Substitutions in a minibinder against a SUKH-4 immunity protein

The target is a SUKH-4 immunity protein from a Kineococcus toxin-antitoxin system: MADRLHAPGPPHIDGSRLEALLRALDDLEHLEYPAGYDHATTRARFEQLATDLDAAFSCRCDVDRDVQDASHHGRITIPAAATATGEQLVLVLSNFGGLVVCALDNPGAYSDEETDRLVAAEDARRVREVLDRLGLLLVGEDPLWRAYDGAGPLGPHLGGGRTWFERYFDYL

The starting design is a 71-residue helical minibinder: MAKKISRLQEKMGTFEMLVYKGKYKRARKMIVIIVNHIELLIKQAKEPEDLQILLDYYDLAVKDYEESKNQ

The predicted pose of the binder on its target:
């Protein structure tokens, strides 16, 4: 119960602190990478994340590297066979702010409440401890799936607007 | 382009799962996101094969979007 994936406190960030951070990171001139982005440093953190998750879950995660035209650096999938829940966990590392989403199955499949209910406490502790150790920030999906209302131009789209998830965790 | 299409396919799978589970409000939000991503990818496509795949997905996604308005 105390070991829910989105439990309050580090590494999890939520509420007004998250809102302020999302707006502070929103760079009008740099949609894919922040000003001063250091690819080598970000890649090293990403590789360490993958290594630590392999160890924590006693598995070989699937790692999607070399992402282009996106606001995220890459994705790591903890296979369903390695989770106590029996469903995969997908972690996405943003190019911005050390932000990480940890989704059950795939991003968008479950609300944060559902994820907290379904993800085993043991798996939640493993993910949270790895992220905290690496200085990464865990963000829930619910606040990200709302319409992007920041200052940056994300380009025109037919059928509707973009979301904050796309701003930080997807192809642009 | 291949990775972007694979990510689109993942989103489409998530939409289908949300409909199966009866999560219609969330499914409608997801299908709007899908339609927007297909439109973006169509603008970026350079190969005829990729464009054809995207146009086929677009037809399906628009149909799903229109059907979602009745739920």
């Amino acid at each position: 119960m105390a070991d829910r994936l989105h439990a309050p406190g580090p590494p999890h960030i939520d509420g007004s602190r998250l809102e302020a951070l999302l707006r502070a990171l929103d760079d009008l001139e740099h949609l894919e990478y922040p000003a001063g982005y250091d690819h080598a440093t970000t890649r090293a953190r990403f590789e360490q994340l993958a290594t630590d998750l392999d160890a924590a879950f006693s598995c070989r995660c699937d790692v999607d590297r070399d992402v282009q035209d996106a606001s995220h650096h890459g994705r790591i999938t903890i296979p369903a066979a390695a989770t106590a829940t029996g469903e995969q966990l997908v972690l996405v590392l943003s190019n911005f702010g050390g932000l990480v989403v940890c989704a059950l199955d795939n991003p968008g499949a479950y609300s944060d409440e559902e994820t907290d209910r379904l993800v085993a406490a043991e798996d939640a502790r493993r993910v949270r401890e790895v992220l905290d150790r690496l200085g990464l920030l865990l963000v829930g999906e619910d606040p990200l799936w709302r319409a992007y209302d920041g200052a940056g131009p994300l380009g025109p789209h037919l059928g509707g607007g973009r979301t904050w998830f796309e701003r930080y965790f997807d192809y642009l | 382009m291949a990775k972007k299409i694979s990510r689109l396919q993942e989103k489409m799978g998530t939409f289908e799962m949300l409909v199966y589970k009866g999560k219609y409000k969330r499914a409608r939000k997801m299908i709007v996101i899908i339609v927007n991503h297909i439109e973006l990818l169509i603008k970026q496509a350079k190969e005829p094969e990729d464009l054809q795949i995207l146009l086929d997905y677009y037809d399906l996604a628009v149909k799903d979007y229109e059907e979602s308005k009745n739920q």

The target site includes acidic Asp64, Asp69, Glu114 and Asp170, a loop from Asn106 to Tyr110, and bulky Trp145, Tyr171 and Leu172. All structures and binding changes here are computed, not measured. Each step modifies the parent, the best design so far, and substitutions always refer to the binder.

1. Problem: Leu18 grazes target Gly108 and Ala109, while Arg26 hydrogen-bonds to that loop's backbone and pairs with target Glu114. Does Leu18Gln + Arg26Leu reduce predicted affinity? Solution: Yes, it seems to fall, and the parent stays. Gln18 gains a hydrogen bond to the Gly108 backbone, but Leu26 only skims the loop. Neither substitution can be blamed separately.

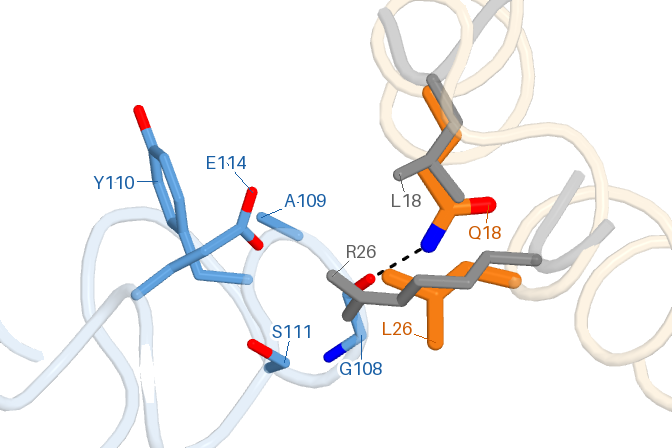
Leu18Gln + Arg26Leu near target Gly108, Ala109 and Glu114, with old side chains gray, new ones orange and target residues blue. These views use one predicted model apiece and draw its polar contacts as dashes; the description keeps to bonds found in a majority of the models.

2. Problem: Lys21 just reaches target Ala109 and Tyr110. Claim: Lys21Arg binds better than the parent. Agree or disagree? Solution: Agree, as modelled, and it becomes the parent. Arg21 hydrogen-bonds to the Ala109 backbone, lies against Tyr110 and forms a salt bridge with target Glu114. Its broad guanidinium group probably links partners that lysine cannot reach together.

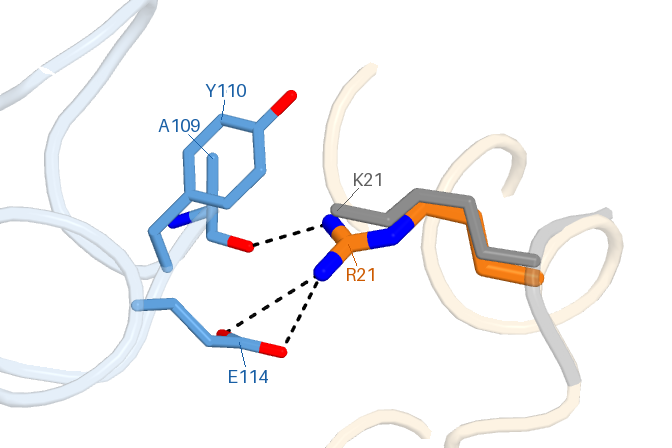
Lys21Arg beside target Ala109, Tyr110 and Glu114.

3. Problem: Tyr65, on the binder's third helix, brushes target Gly159. With Tyr65Ser, does the binder hold on any differently? Solution: Not really; predicted binding is about the same, and the parent stays. Ser65 makes no lasting target contact, suggesting that the ring contributes little in this design.

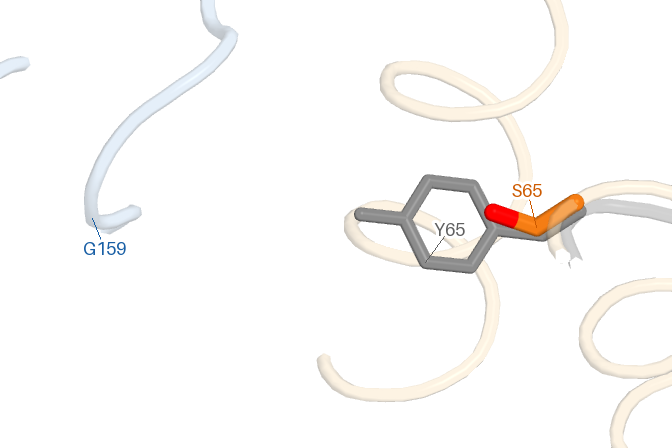
Tyr65Ser near target Gly159.

4. Problem: Asn36, on the second helix, hydrogen-bonds to the backbone of target Leu158. Is Asn36His an upgrade or a downgrade? Solution: A predicted upgrade, which is carried forward. His36 rests against target His157 and Leu172 and hydrogen-bonds to the Leu172 backbone, so a ring that both packs and bonds seems to suit this spot. Binder Lys3 and Arg7 also gain salt bridges to target Asp62.

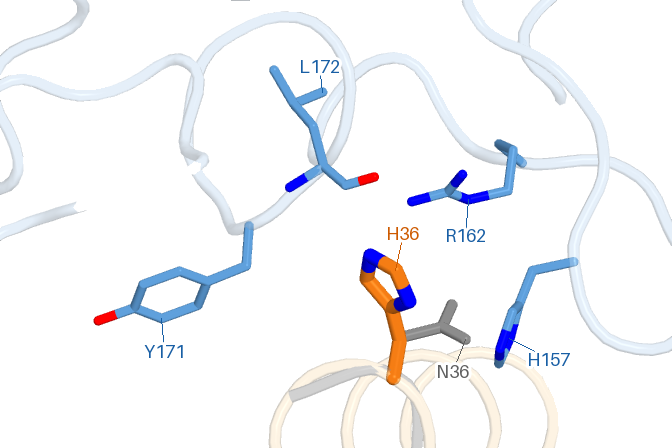
Asn36His near target His157 and Leu172, with the old binder laid onto the new pose.

5. Problem: His37 leans on target Tyr171. How should His37Gln rank against the parent? Solution: Far below it in predicted binding, so it is dropped. Gln37 hydrogen-bonds to target Asp170 and meets Leu172, but the Tyr171 contact disappears, as do the binder's bridges to target Asp62. Ring-to-ring packing may help seat the whole binder.

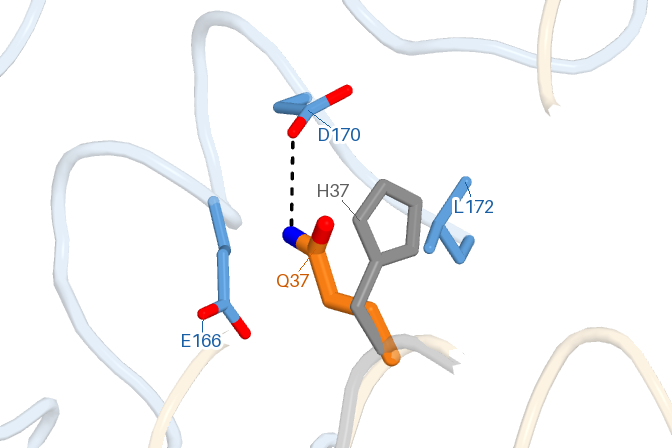
His37Gln near target Asp170 and Leu172, with the old binder laid onto the new pose.

6. Problem: Arg26 now bonds to the backbone of target Gly108, pairs with Asp142 and lies against Trp145. Does Arg26His reduce predicted affinity? Solution: Yes, it seems to decrease, and the parent stays. His26 keeps the Gly108 and Trp145 contacts without the salt bridge. The contacts leave the cause unclear, though a rigid ring may fit awkwardly here.

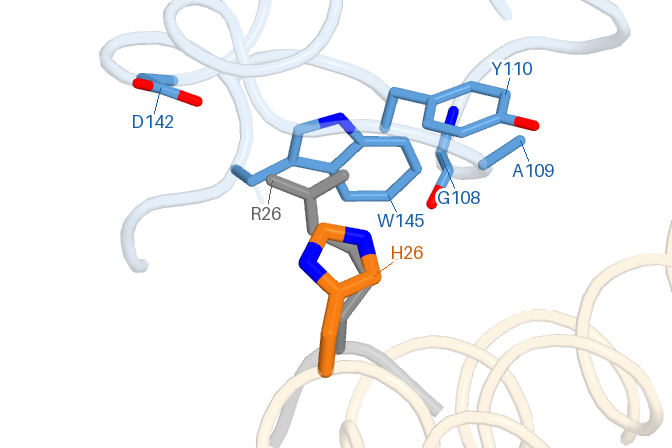
Arg26His among target Gly108, Asp142 and Trp145.

7. Problem: Lys29 rests on target Trp145 and Thr163 and hydrogen-bonds to the Trp145 backbone. Claim: Lys29Arg is the better binder. Agree or disagree? Solution: Disagree; it is predicted to bind worse and is set aside. Arg29 keeps the packing but loses the hydrogen bond, and binder Lys3 loses its salt bridges. The larger tip may be unable to adopt lysine's bonding geometry.

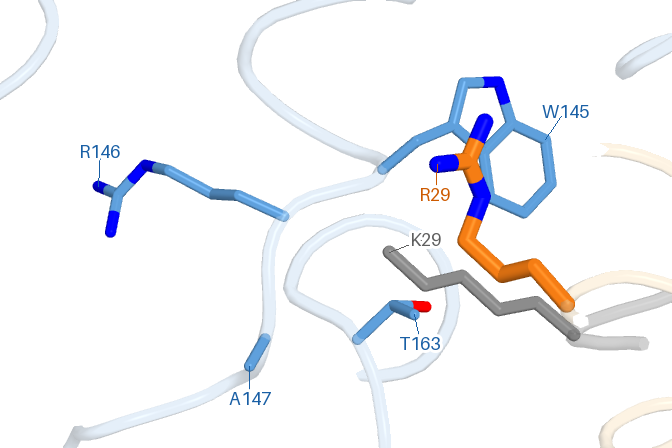
Lys29Arg beside target Trp145 and Thr163.

8. Problem: Arg26 still spans target Gly108, Asp142 and Trp145. With Arg26Met, does the binder hold on any differently? Solution: Not really; the computed hold is much as before, and the parent stays. Met26 keeps only the Trp145 contact. Nonpolar packing apparently suffices, so the lost salt bridge alone is unlikely to explain step 6.

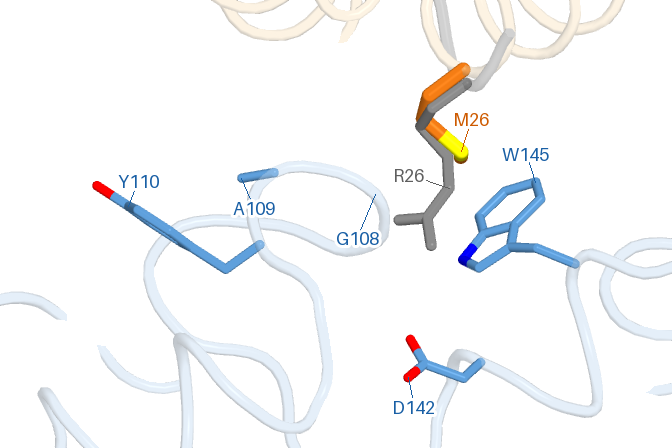
Arg26Met among target Gly108, Asp142 and Trp145.

9. Problem: Met17 has no persistent target contact, and Met30 sits against target Trp145. Is Met17Phe + Met30Ile an upgrade or a downgrade? Solution: An upgrade in the prediction, and both substitutions enter the parent. Phe17 covers target Ala109 and Tyr110, Ile30 keeps the Trp145 contact, and binder Lys4 and Thr14 gain hydrogen bonds. Extra nonpolar burial is a plausible reason, but the credit cannot be divided.

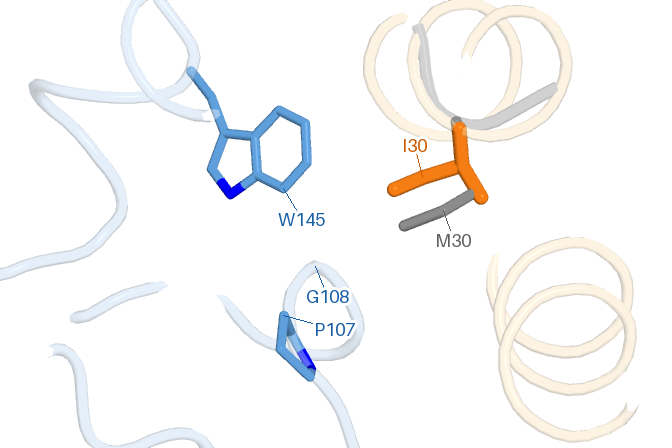
Met30Ile near target Pro107, Gly108 and Trp145.

10. Problem: Lys3 pairs with target Asp62 and Asp64, and Ile30 adjoins target Trp145. How should Lys3His + Ile30Asp rank against the parent? Solution: Far below it in modelled binding, so both are discarded. The binder adopts a different pose, with His3 off the target and Asp30 just grazing target Tyr171. Removing a positive charge from an acidic patch or putting a carboxylate against tryptophan could each be responsible.

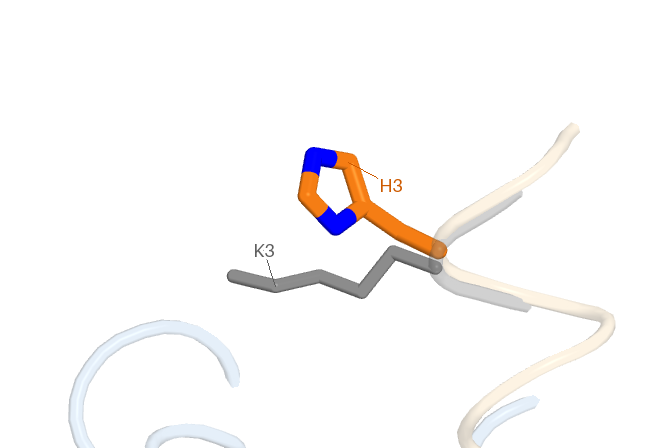
Lys3His, with the old binder laid onto the new pose and no target residue close enough to draw.

11. Problem: Val32 nestles against target His157 and Leu158, and Val35 against Leu158. Does Val32Ile + Val35Tyr reduce predicted affinity? Solution: Yes, it appears to, and the valines stay. Although larger, both replacements make only glancing contact with those partners. This surface may prefer compact side chains, though the two effects are not separated.

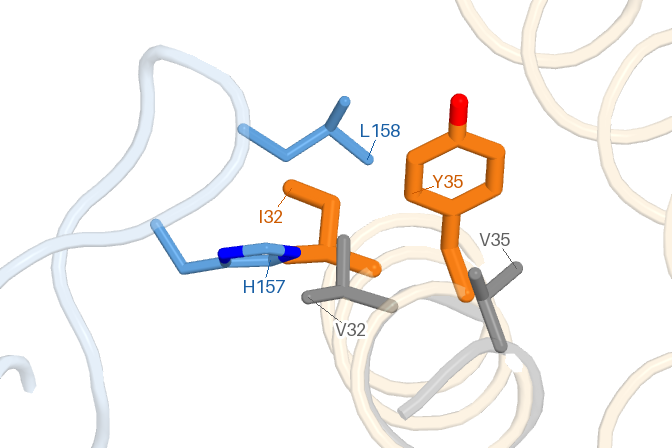
Val32Ile + Val35Tyr beside target His157 and Leu158.

12. Problem: Arg7 pairs with target Asp62 and Asp64 while lying close to the like-charged target Arg75. Claim: Arg7His binds better. Agree or disagree? Solution: Disagree; predicted binding is weaker, and Arg7 stays. His7 hydrogen-bonds to Asp64 and still touches Arg75, but forms neither salt bridge, and binder Lys3 loses its bridge to Asp64. Attraction to the aspartates probably outweighs repulsion from Arg75.

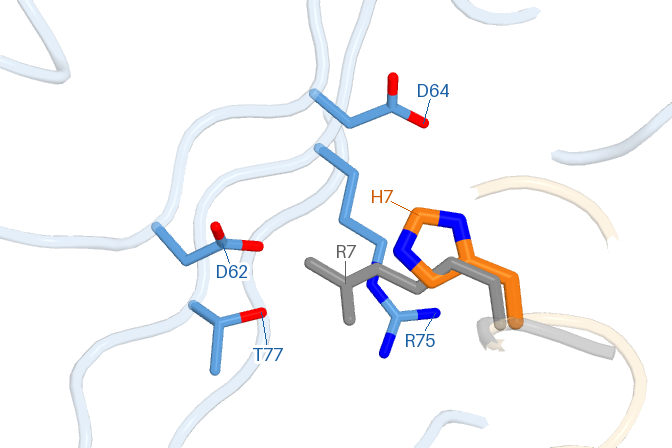
Arg7His among target Asp62, Asp64 and Arg75.

13. Problem: Val35 sits against target Leu158. With Val35Glu, does the binder hold on any differently? Solution: Yes, it is predicted to lose some hold, so the parent stays. Glu35 finds no stable target contact. A carboxylate is a poor partner for leucine, and together with step 11 this suggests that a small hydrophobic residue fits best.

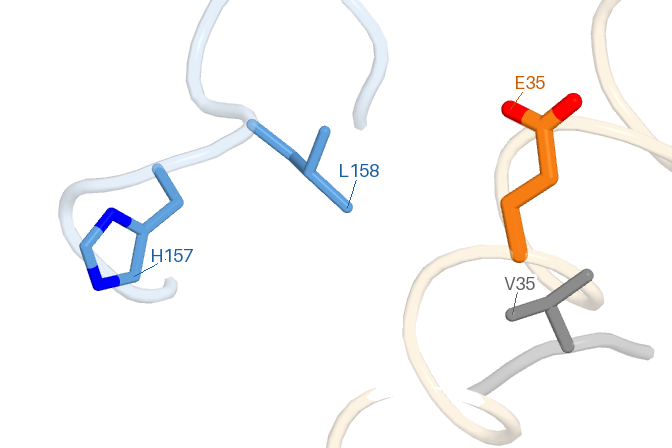
Val35Glu near target His157 and Leu158.

14. Problem: Arg26 retains its contacts with target Gly108, Asp142 and Trp145. Is Arg26Ile an upgrade or a downgrade? Solution: Neither; the prediction is a sideways move, and the parent stays. Like methionine, Ile26 touches only Trp145, again suggesting that aliphatic packing can stand in for arginine's polar contacts.

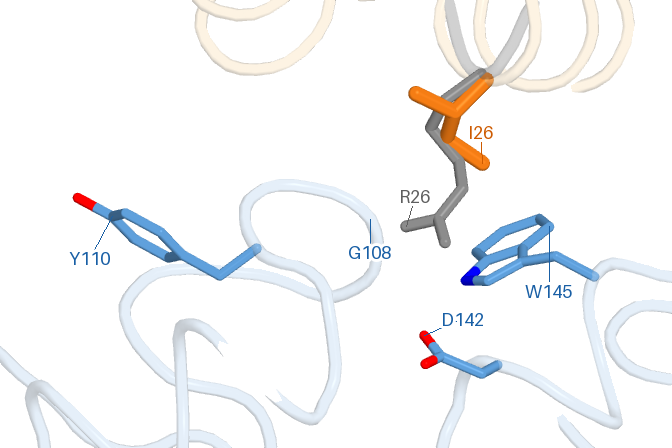
Arg26Ile among target Gly108, Asp142 and Trp145.

15. Problem: His36 fits against target His157 and Leu172 and bonds to the Leu172 backbone. How should His36Asn rank against the parent? Solution: Far below it in predicted binding, so histidine stays. Asn36 touches His157 but loses Leu172 entirely, and binder Lys3 lets go of target Asp62. This reversal of step 4 supports the idea that His36 anchors the pose.

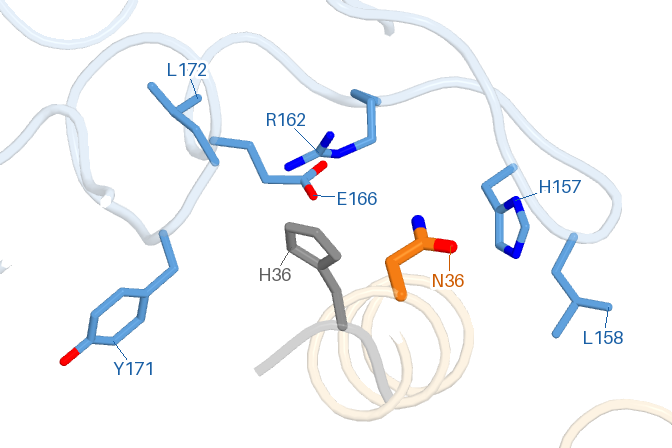
His36Asn near target His157 and Leu172.

The best design is the parent from step 9, carrying Met17Phe + Lys21Arg + Met30Ile + Asn36His. Its modelled interface is confident, and it is predicted to bind far better than the starting design.

Final sequence: MAKKISRLQEKMGTFEFLVYRGKYKRARKIIVIIVHHIELLIKQAKEPEDLQILLDYYDLAVKDYEESKNQ

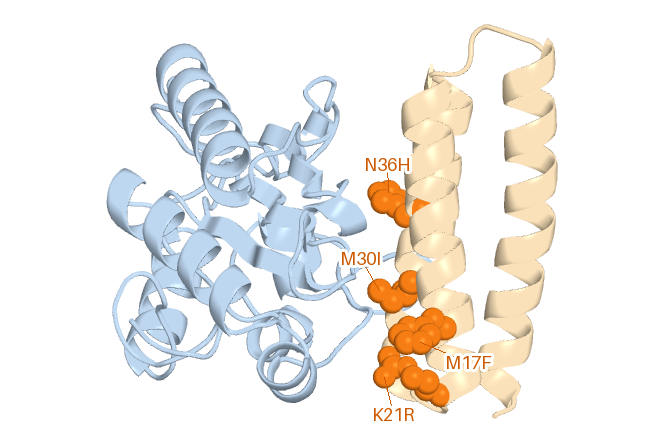
The whole final complex, with the target pale blue, the binder pale orange and side chains that differ from the start as orange spheres.

On the binder's first helix, the predictions favor positive side chains facing target Asp62 and Asp64, namely Arg7 and probably Lys3. They also favor Arg21 reaching target Ala109 and Glu114. Phe17 over the target's Ala109 and Tyr110 is favored jointly with Ile30 against Trp145.

On the second helix, they favor His36 against target His157 and Leu172, His37 against Tyr171, Lys29 at Trp145, and compact valines at 32 and 35 beside Leu158. Binder position 26 accepts arginine, methionine or isoleucine, and position 65 tolerated serine in an earlier parent. The predictions argue against amides at 36 or 37, histidine at 7 or 26, arginine at 29, glutamate at 35, and probably aspartate at 30 or added bulk beside target Leu158.